Editing a minibinder against a bacterial DUF4440 protein

The target is a bacterial DUF4440 domain-containing protein: MNKTVENQIINAEECLRQAMLASDVTVLNELLAPEILITSHLGELLKKQDDIGAHESGLIKIHELEPSEQHIQIHGEVAIVSVRMKITGSYNGSPANGDFRFTRVWAVSSRGSWHIVAAHIGKIS

The starting design is a 67-residue minibinder with three helices: SNLSEAERKRRAARRARRILERVARDAEEHGHPIVSEEEYQELVRLYSIAFGPRAEIFLRAWLAMLE

The site spans the target's strands around E44 to L46 and Y91 to F100, a helix carrying D50, A54 and S57, and loops bearing H41, L42, L59 and N92. All structures and binding outcomes here are computational estimates, and none has been measured.

At the start, the binder's third helix supplies most of the interface. Its R54 and R60 form salt bridges with target D50 and E44, respectively, while I57, F58, W62, A64 and M65 provide nonpolar packing. From the first helix, A13 and R17 reach the target's N92 and G93. Binder Y47, in the second helix, and F51, in the following loop, both rest against target L59.

The first mutant, F51A, is predicted to be a worse binder. In the starting design, the ring of this loop residue lies against target L59 and N92. Alanine keeps only a methyl group, and the mutant cannot be placed reliably on the target. Lost packing is a reasonable inference, and the starting design is kept.

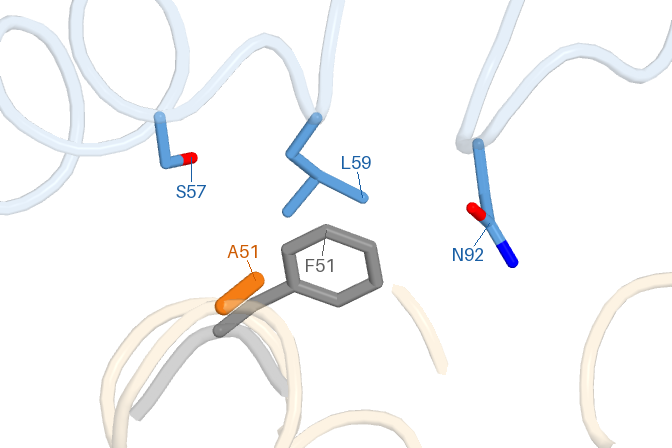
F51A is laid onto the earlier design's pose, with the old side chain in gray, the new one in orange, and target S57, L59 and N92 in blue. Dashes in these pictures mark polar contacts in a single prediction; a bond that most other predictions lack is treated as absent in the text.

Between the starting design and the F51M mutant, the better predicted binder is the starting design. Methionine is large and hydrophobic, yet it too yields no dependable pose. Target L59 and N92 may need the flat, rigid face of a ring more than they need nonpolar bulk.

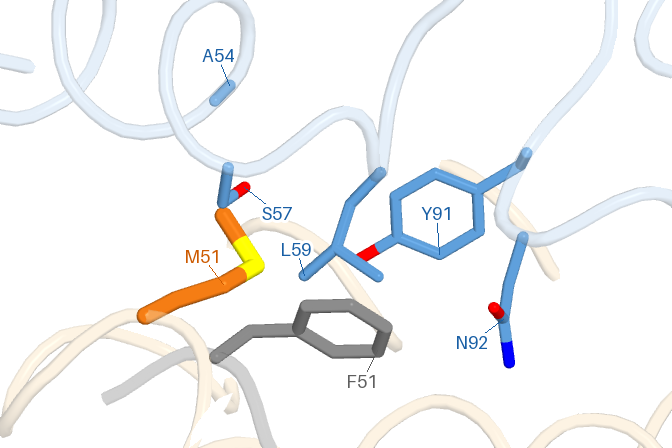
F51M is shown with target A54, S57, L59, Y91 and N92.

With L66Q in place, the binder is predicted to hold the target more tightly. The leucine, near the end of the third helix, has no lasting target contact, and the glutamine only grazes target P95. Elsewhere, binder F58 gains packing against target L46. A polar side chain may suit this peripheral position, though the contacts explain little of the gain. L66Q is carried forward in the best design so far.

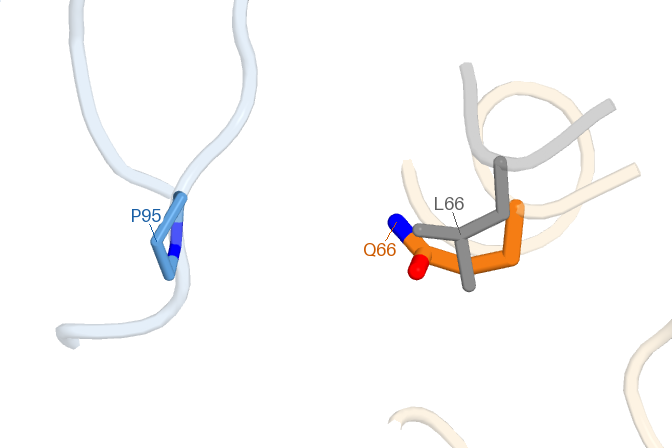
L66Q is shown with target P95.

The edit H30F seems neutral for predicted binding. Neither histidine nor phenylalanine at this first-helix position keeps in touch with the target. Binder W62 and M65 pick up packing on target A96 and F100, but these contacts also appear in the starting design and may simply come and go between models. The edit is not kept.

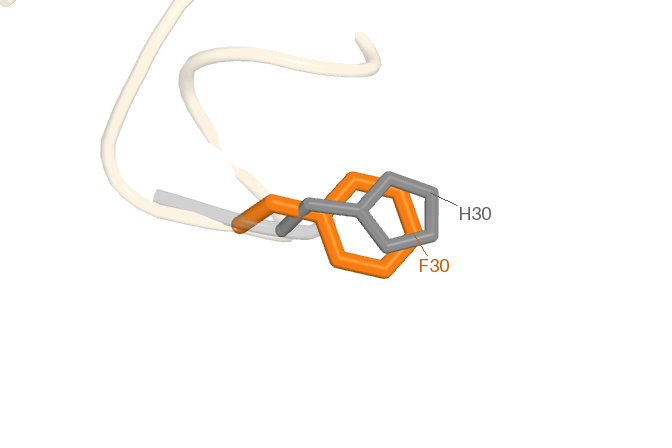
H30F is shown with no target residue close enough to be drawn.

E21R is probably a neutral change, according to the prediction. The first-helix glutamate has no stable contact, and the longer arginine just brushes target S94. The same W62 and M65 contacts return, along with a backbone hydrogen bond from binder A61 to target H41. Reversing a charge apparently achieves little without a charged partner on the target, and E21 stays.

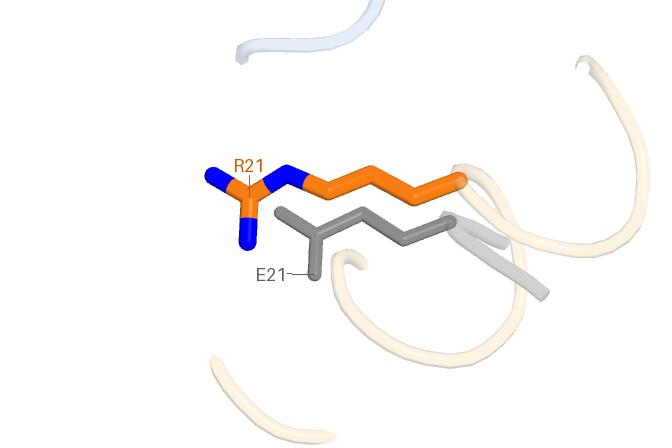
E21R is shown on the binder, with no target residue near enough to include.

Of the best design so far and the R54V mutant, the former is predicted to bind far better. Binder R54 lies against target D50, forms a salt bridge with it, and hydrogen bonds to the backbone of target L45. Short, uncharged valine can make neither polar interaction and is less suited to a helix. Either drawback could explain why the mutant finds no reliable pose.

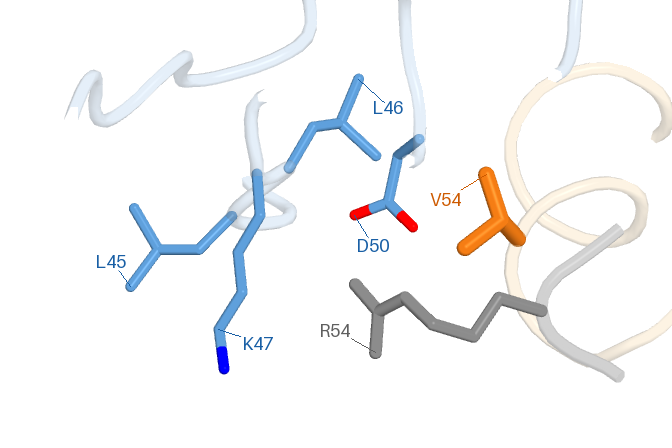
R54V is shown with target L45, L46, K47 and D50.

With R17L in place, the binder is expected to hold the target more loosely. The first-helix arginine lies along the target's N92 and G93, whereas the leucine mutant has no trustworthy placement. A shorter, branched hydrophobic side chain may fit this polar turn poorly. R17 is retained.

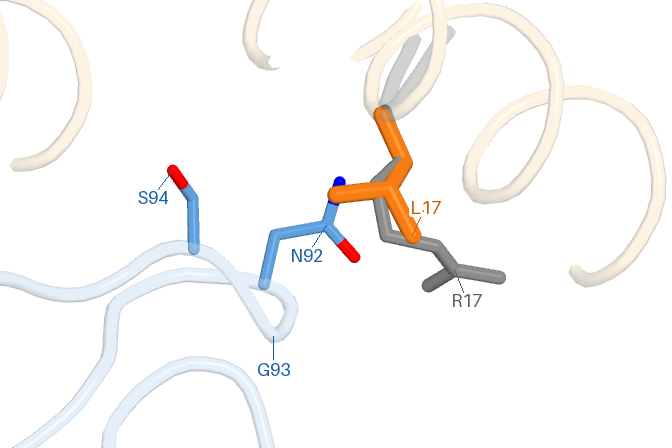
R17L is shown with target N92, G93 and S94.

The edit Y47Q seems to help predicted binding greatly. Tyrosine in the second helix leans on target L59. Glutamine instead hydrogen bonds to target Y91 and N92 and packs against Y91. Its neighbors join in: binder L20 now meets target Y91 and N92, and the binder's own L59 makes a backbone hydrogen bond to target Y91.

An amide can both donate and accept hydrogen bonds, and its smaller size plausibly lets this part of the target settle closer to the helices. The best design so far now carries Y47Q and L66Q.

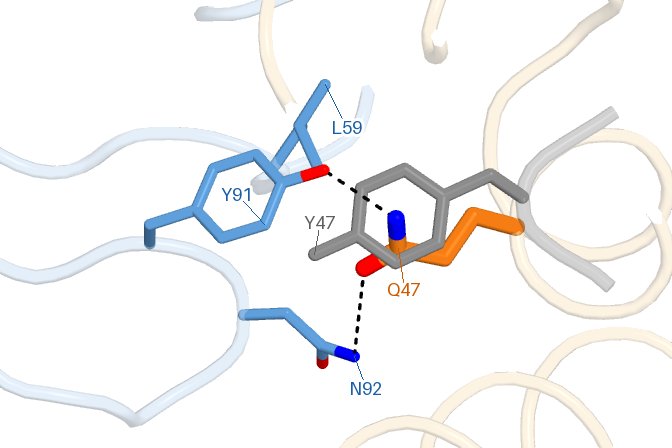
Y47Q is shown with target L59, Y91 and N92.

F51Q, made on this new background, is predicted to be a far worse binder. The phenylalanine here contacts target S57, L59 and N92. Glutamine keeps the L59 contact and hydrogen bonds to S57, but it leaves N92, and binder A13 and R17 lose their hold on N92 as well. The new bond apparently cannot pay for a loosened target loop.

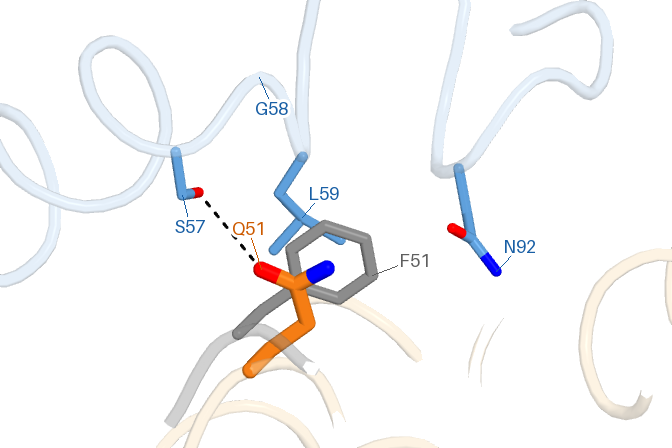
F51Q is shown with target S57, G58, L59 and N92.

Between the best design so far and the F51P mutant, the prediction strongly favors the former. Proline removes the aromatic surface that meets target S57, L59 and N92, and it also restricts the backbone of the binder's loop. No convincing pose emerges, so these possible causes cannot be separated.

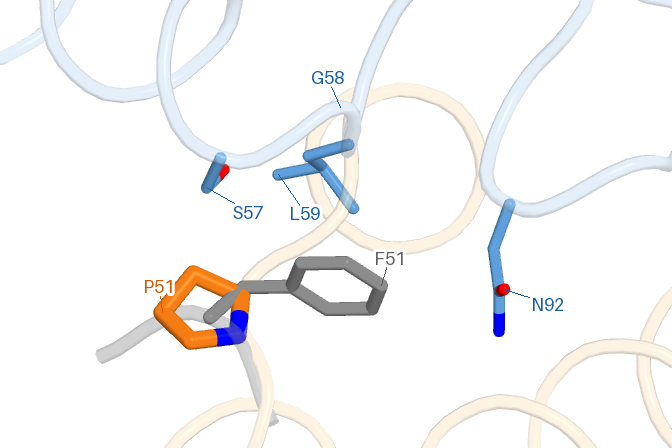
F51P is laid onto the earlier design's pose, with target S57, G58, L59 and N92.

Once A13H is introduced, modelled binding becomes weaker. Alanine in the first helix makes a backbone hydrogen bond to target N92. Histidine also bonds to N92, but binder R17 loses both its hydrogen bond and its packing there. The larger side chain may displace this neighbor one helical turn away, and A13 stays.

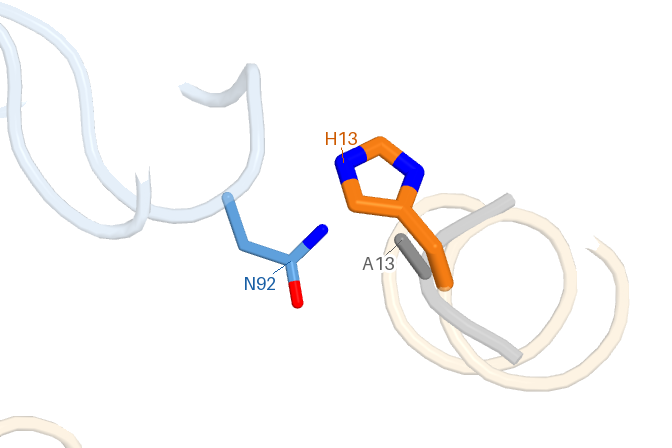
A13H is shown with target N92.

The edit L20H seems to hurt predicted binding. Like the first-helix leucine, histidine sits against target Y91 and N92, and it adds hydrogen bonds to target N92 and S94. However, binder Q47 loses its bond to N92. New hydrogen bonds may be worth less than the well-placed one they disturb, especially if a polar ring must shed water to make them.

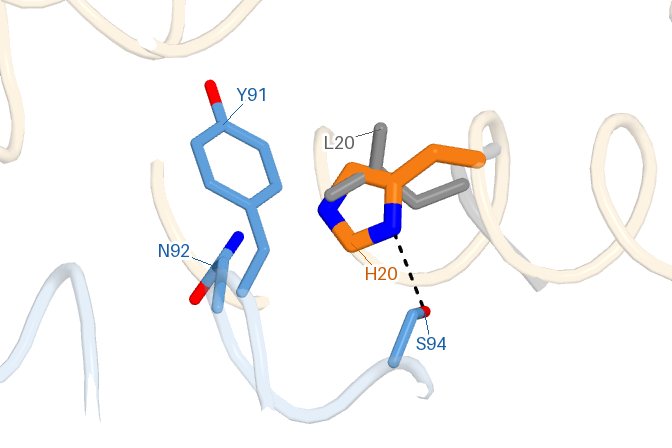
L20H is shown with target Y91, N92 and S94.

F51T is computed to be a much worse binder. Threonine still touches target L59 but no longer reaches S57 or N92. Binder R17 also loses its bond to the backbone of target N92, and binder F58 comes away from target L46. A small branched side chain seems unable to span the gap that the ring fills.

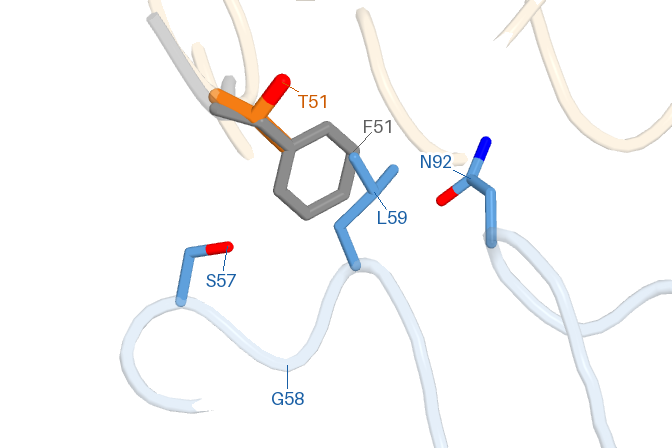
F51T is shown with target S57, G58, L59 and N92.

Of the best design so far and the F51N mutant, the better predicted binder is the former, by a wide margin. Like glutamine, asparagine bonds to target S57 and touches target L59 while giving up N92. Binder R17 loses its grip on target N92, and Q47 its packing on target Y91. This again suggests that F51 supports the contacts around it.

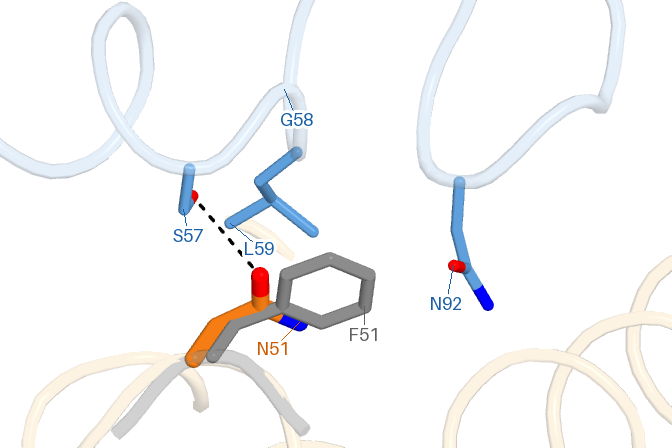
F51N is shown with target S57, G58, L59 and N92.

With F58L in place, the binder is predicted to bind about as before. Phenylalanine in the third helix contacts target L46, D50, A54, L59 and Y91, while leucine keeps only L46 and L59. Nonpolar contact with these target leucines may be most of what the position needs. With no clear gain, F58 stays.

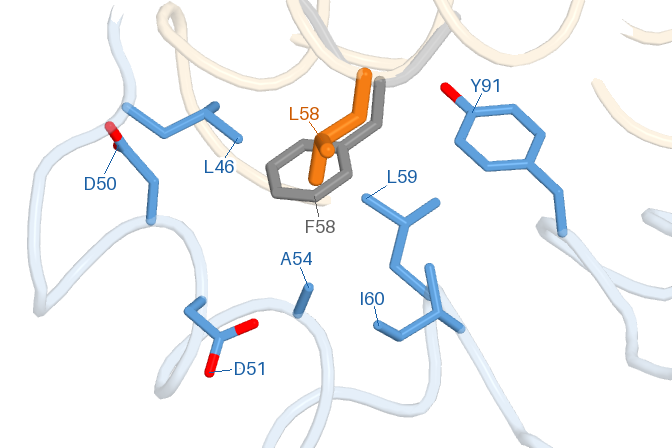
F58L is shown with target residues including L46, D50, A54, L59 and Y91.

The edit L20F seems to hurt predicted binding badly. Phenylalanine meets target Y91 and N92 just as leucine does, but binder Q47 again loses its hydrogen bond to N92. Both rings tried at position 20 cost this bond, which suggests crowding, although the contacts do not explain why this penalty is larger.

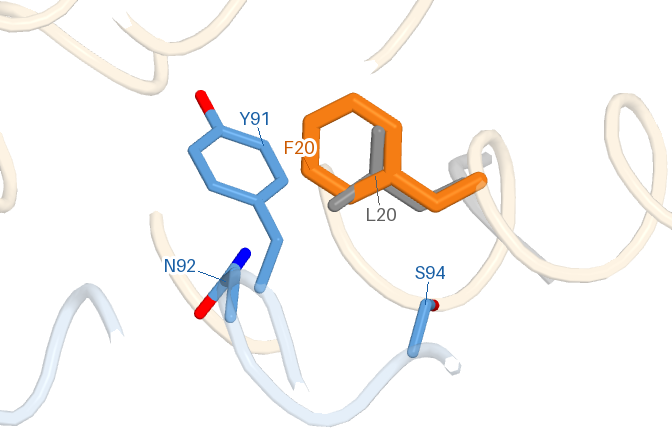
L20F is shown with target Y91, N92 and S94.

F58I is expected to be a far worse binder. Isoleucine keeps target L59 and Y91 but loses L46, D50 and A54. Binder R17 trades its bond to the target's N92 backbone for packing on G93, and a new backbone hydrogen bond between binder E67 and target K123 does not compensate. Since leucine is the same size and is tolerated, shape is the likely cause: branching next to the backbone may keep isoleucine from reaching target L46.

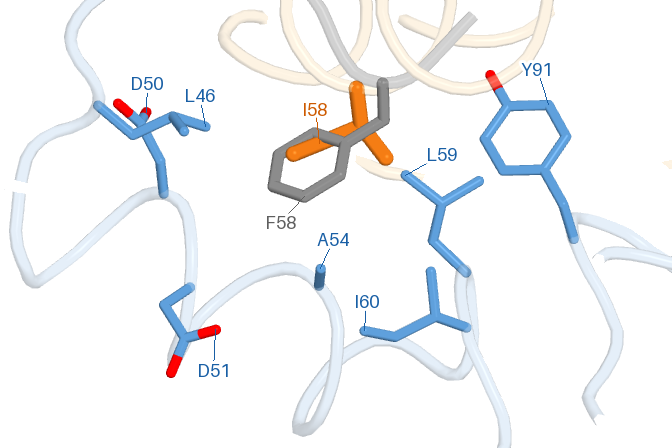
F58I is shown with target residues including L46, D50, A54, L59 and Y91.

Of the best design so far and the R17M mutant, neither is predicted to bind clearly better. Arginine rests on target N92 and bonds to its backbone, whereas methionine lies against target G93. Neither the charge nor that bond therefore seems essential. A long, flexible chain may be enough, which would fit the poorer result with leucine, though that came before Y47Q. R17 is kept.

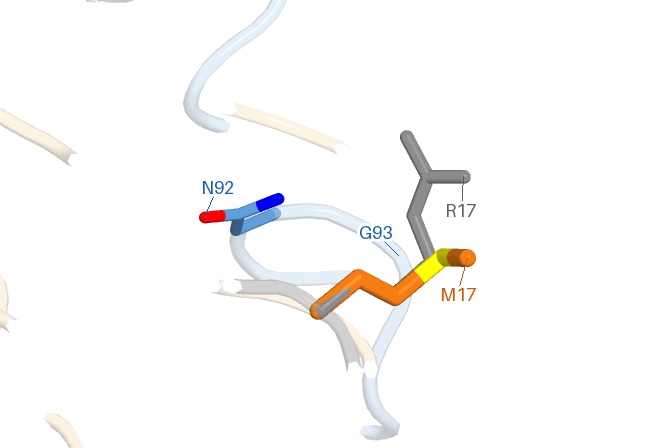
R17M is shown with target N92 and G93.

The best design overall carries Y47Q and L66Q, has a confidently modelled interface, and is predicted to bind far better than the start. Its sequence is: SNLSEAERKRRAARRARRILERVARDAEEHGHPIVSEEEYQELVRLQSIAFGPRAEIFLRAWLAMQE

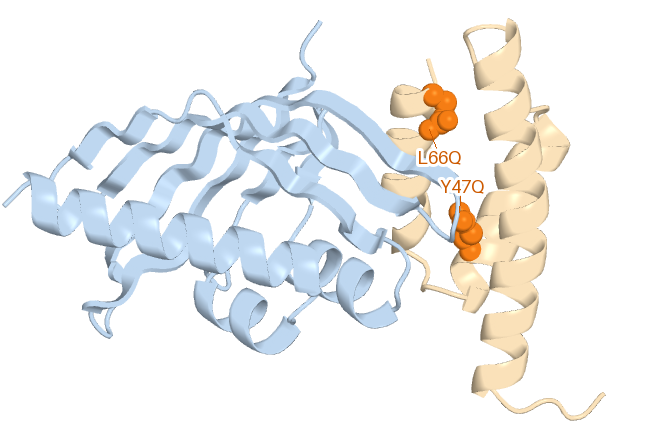
The final complex shows the target in pale blue and the binder in pale orange, with the side chains from Y47Q and L66Q as orange spheres.

Against this target, the predictions favor a binder that closely surrounds the target's Y91 and N92. On the binder, that means a hydrogen-bonding glutamine at 47, leucine at 20, a small residue at 13, and a long, flexible arginine or methionine at 17. Phenylalanine at 51 links target N92 to S57 and L59, and it outperforms every replacement tried.

Along the third helix, the predictions favor arginine at 54 facing target D50, phenylalanine or leucine at 58 reaching target L46 and L59, and glutamine over leucine at 66. The binder's R60 salt bridge and the packing of I57, W62, A64 and M65 complete the modelled interface, though no mutant tests them. The changes to avoid are rings at 13 or 20, leucine at 17, valine at 54, isoleucine at 58, and loss of the aromatic ring at 51, even in exchange for a new hydrogen bond.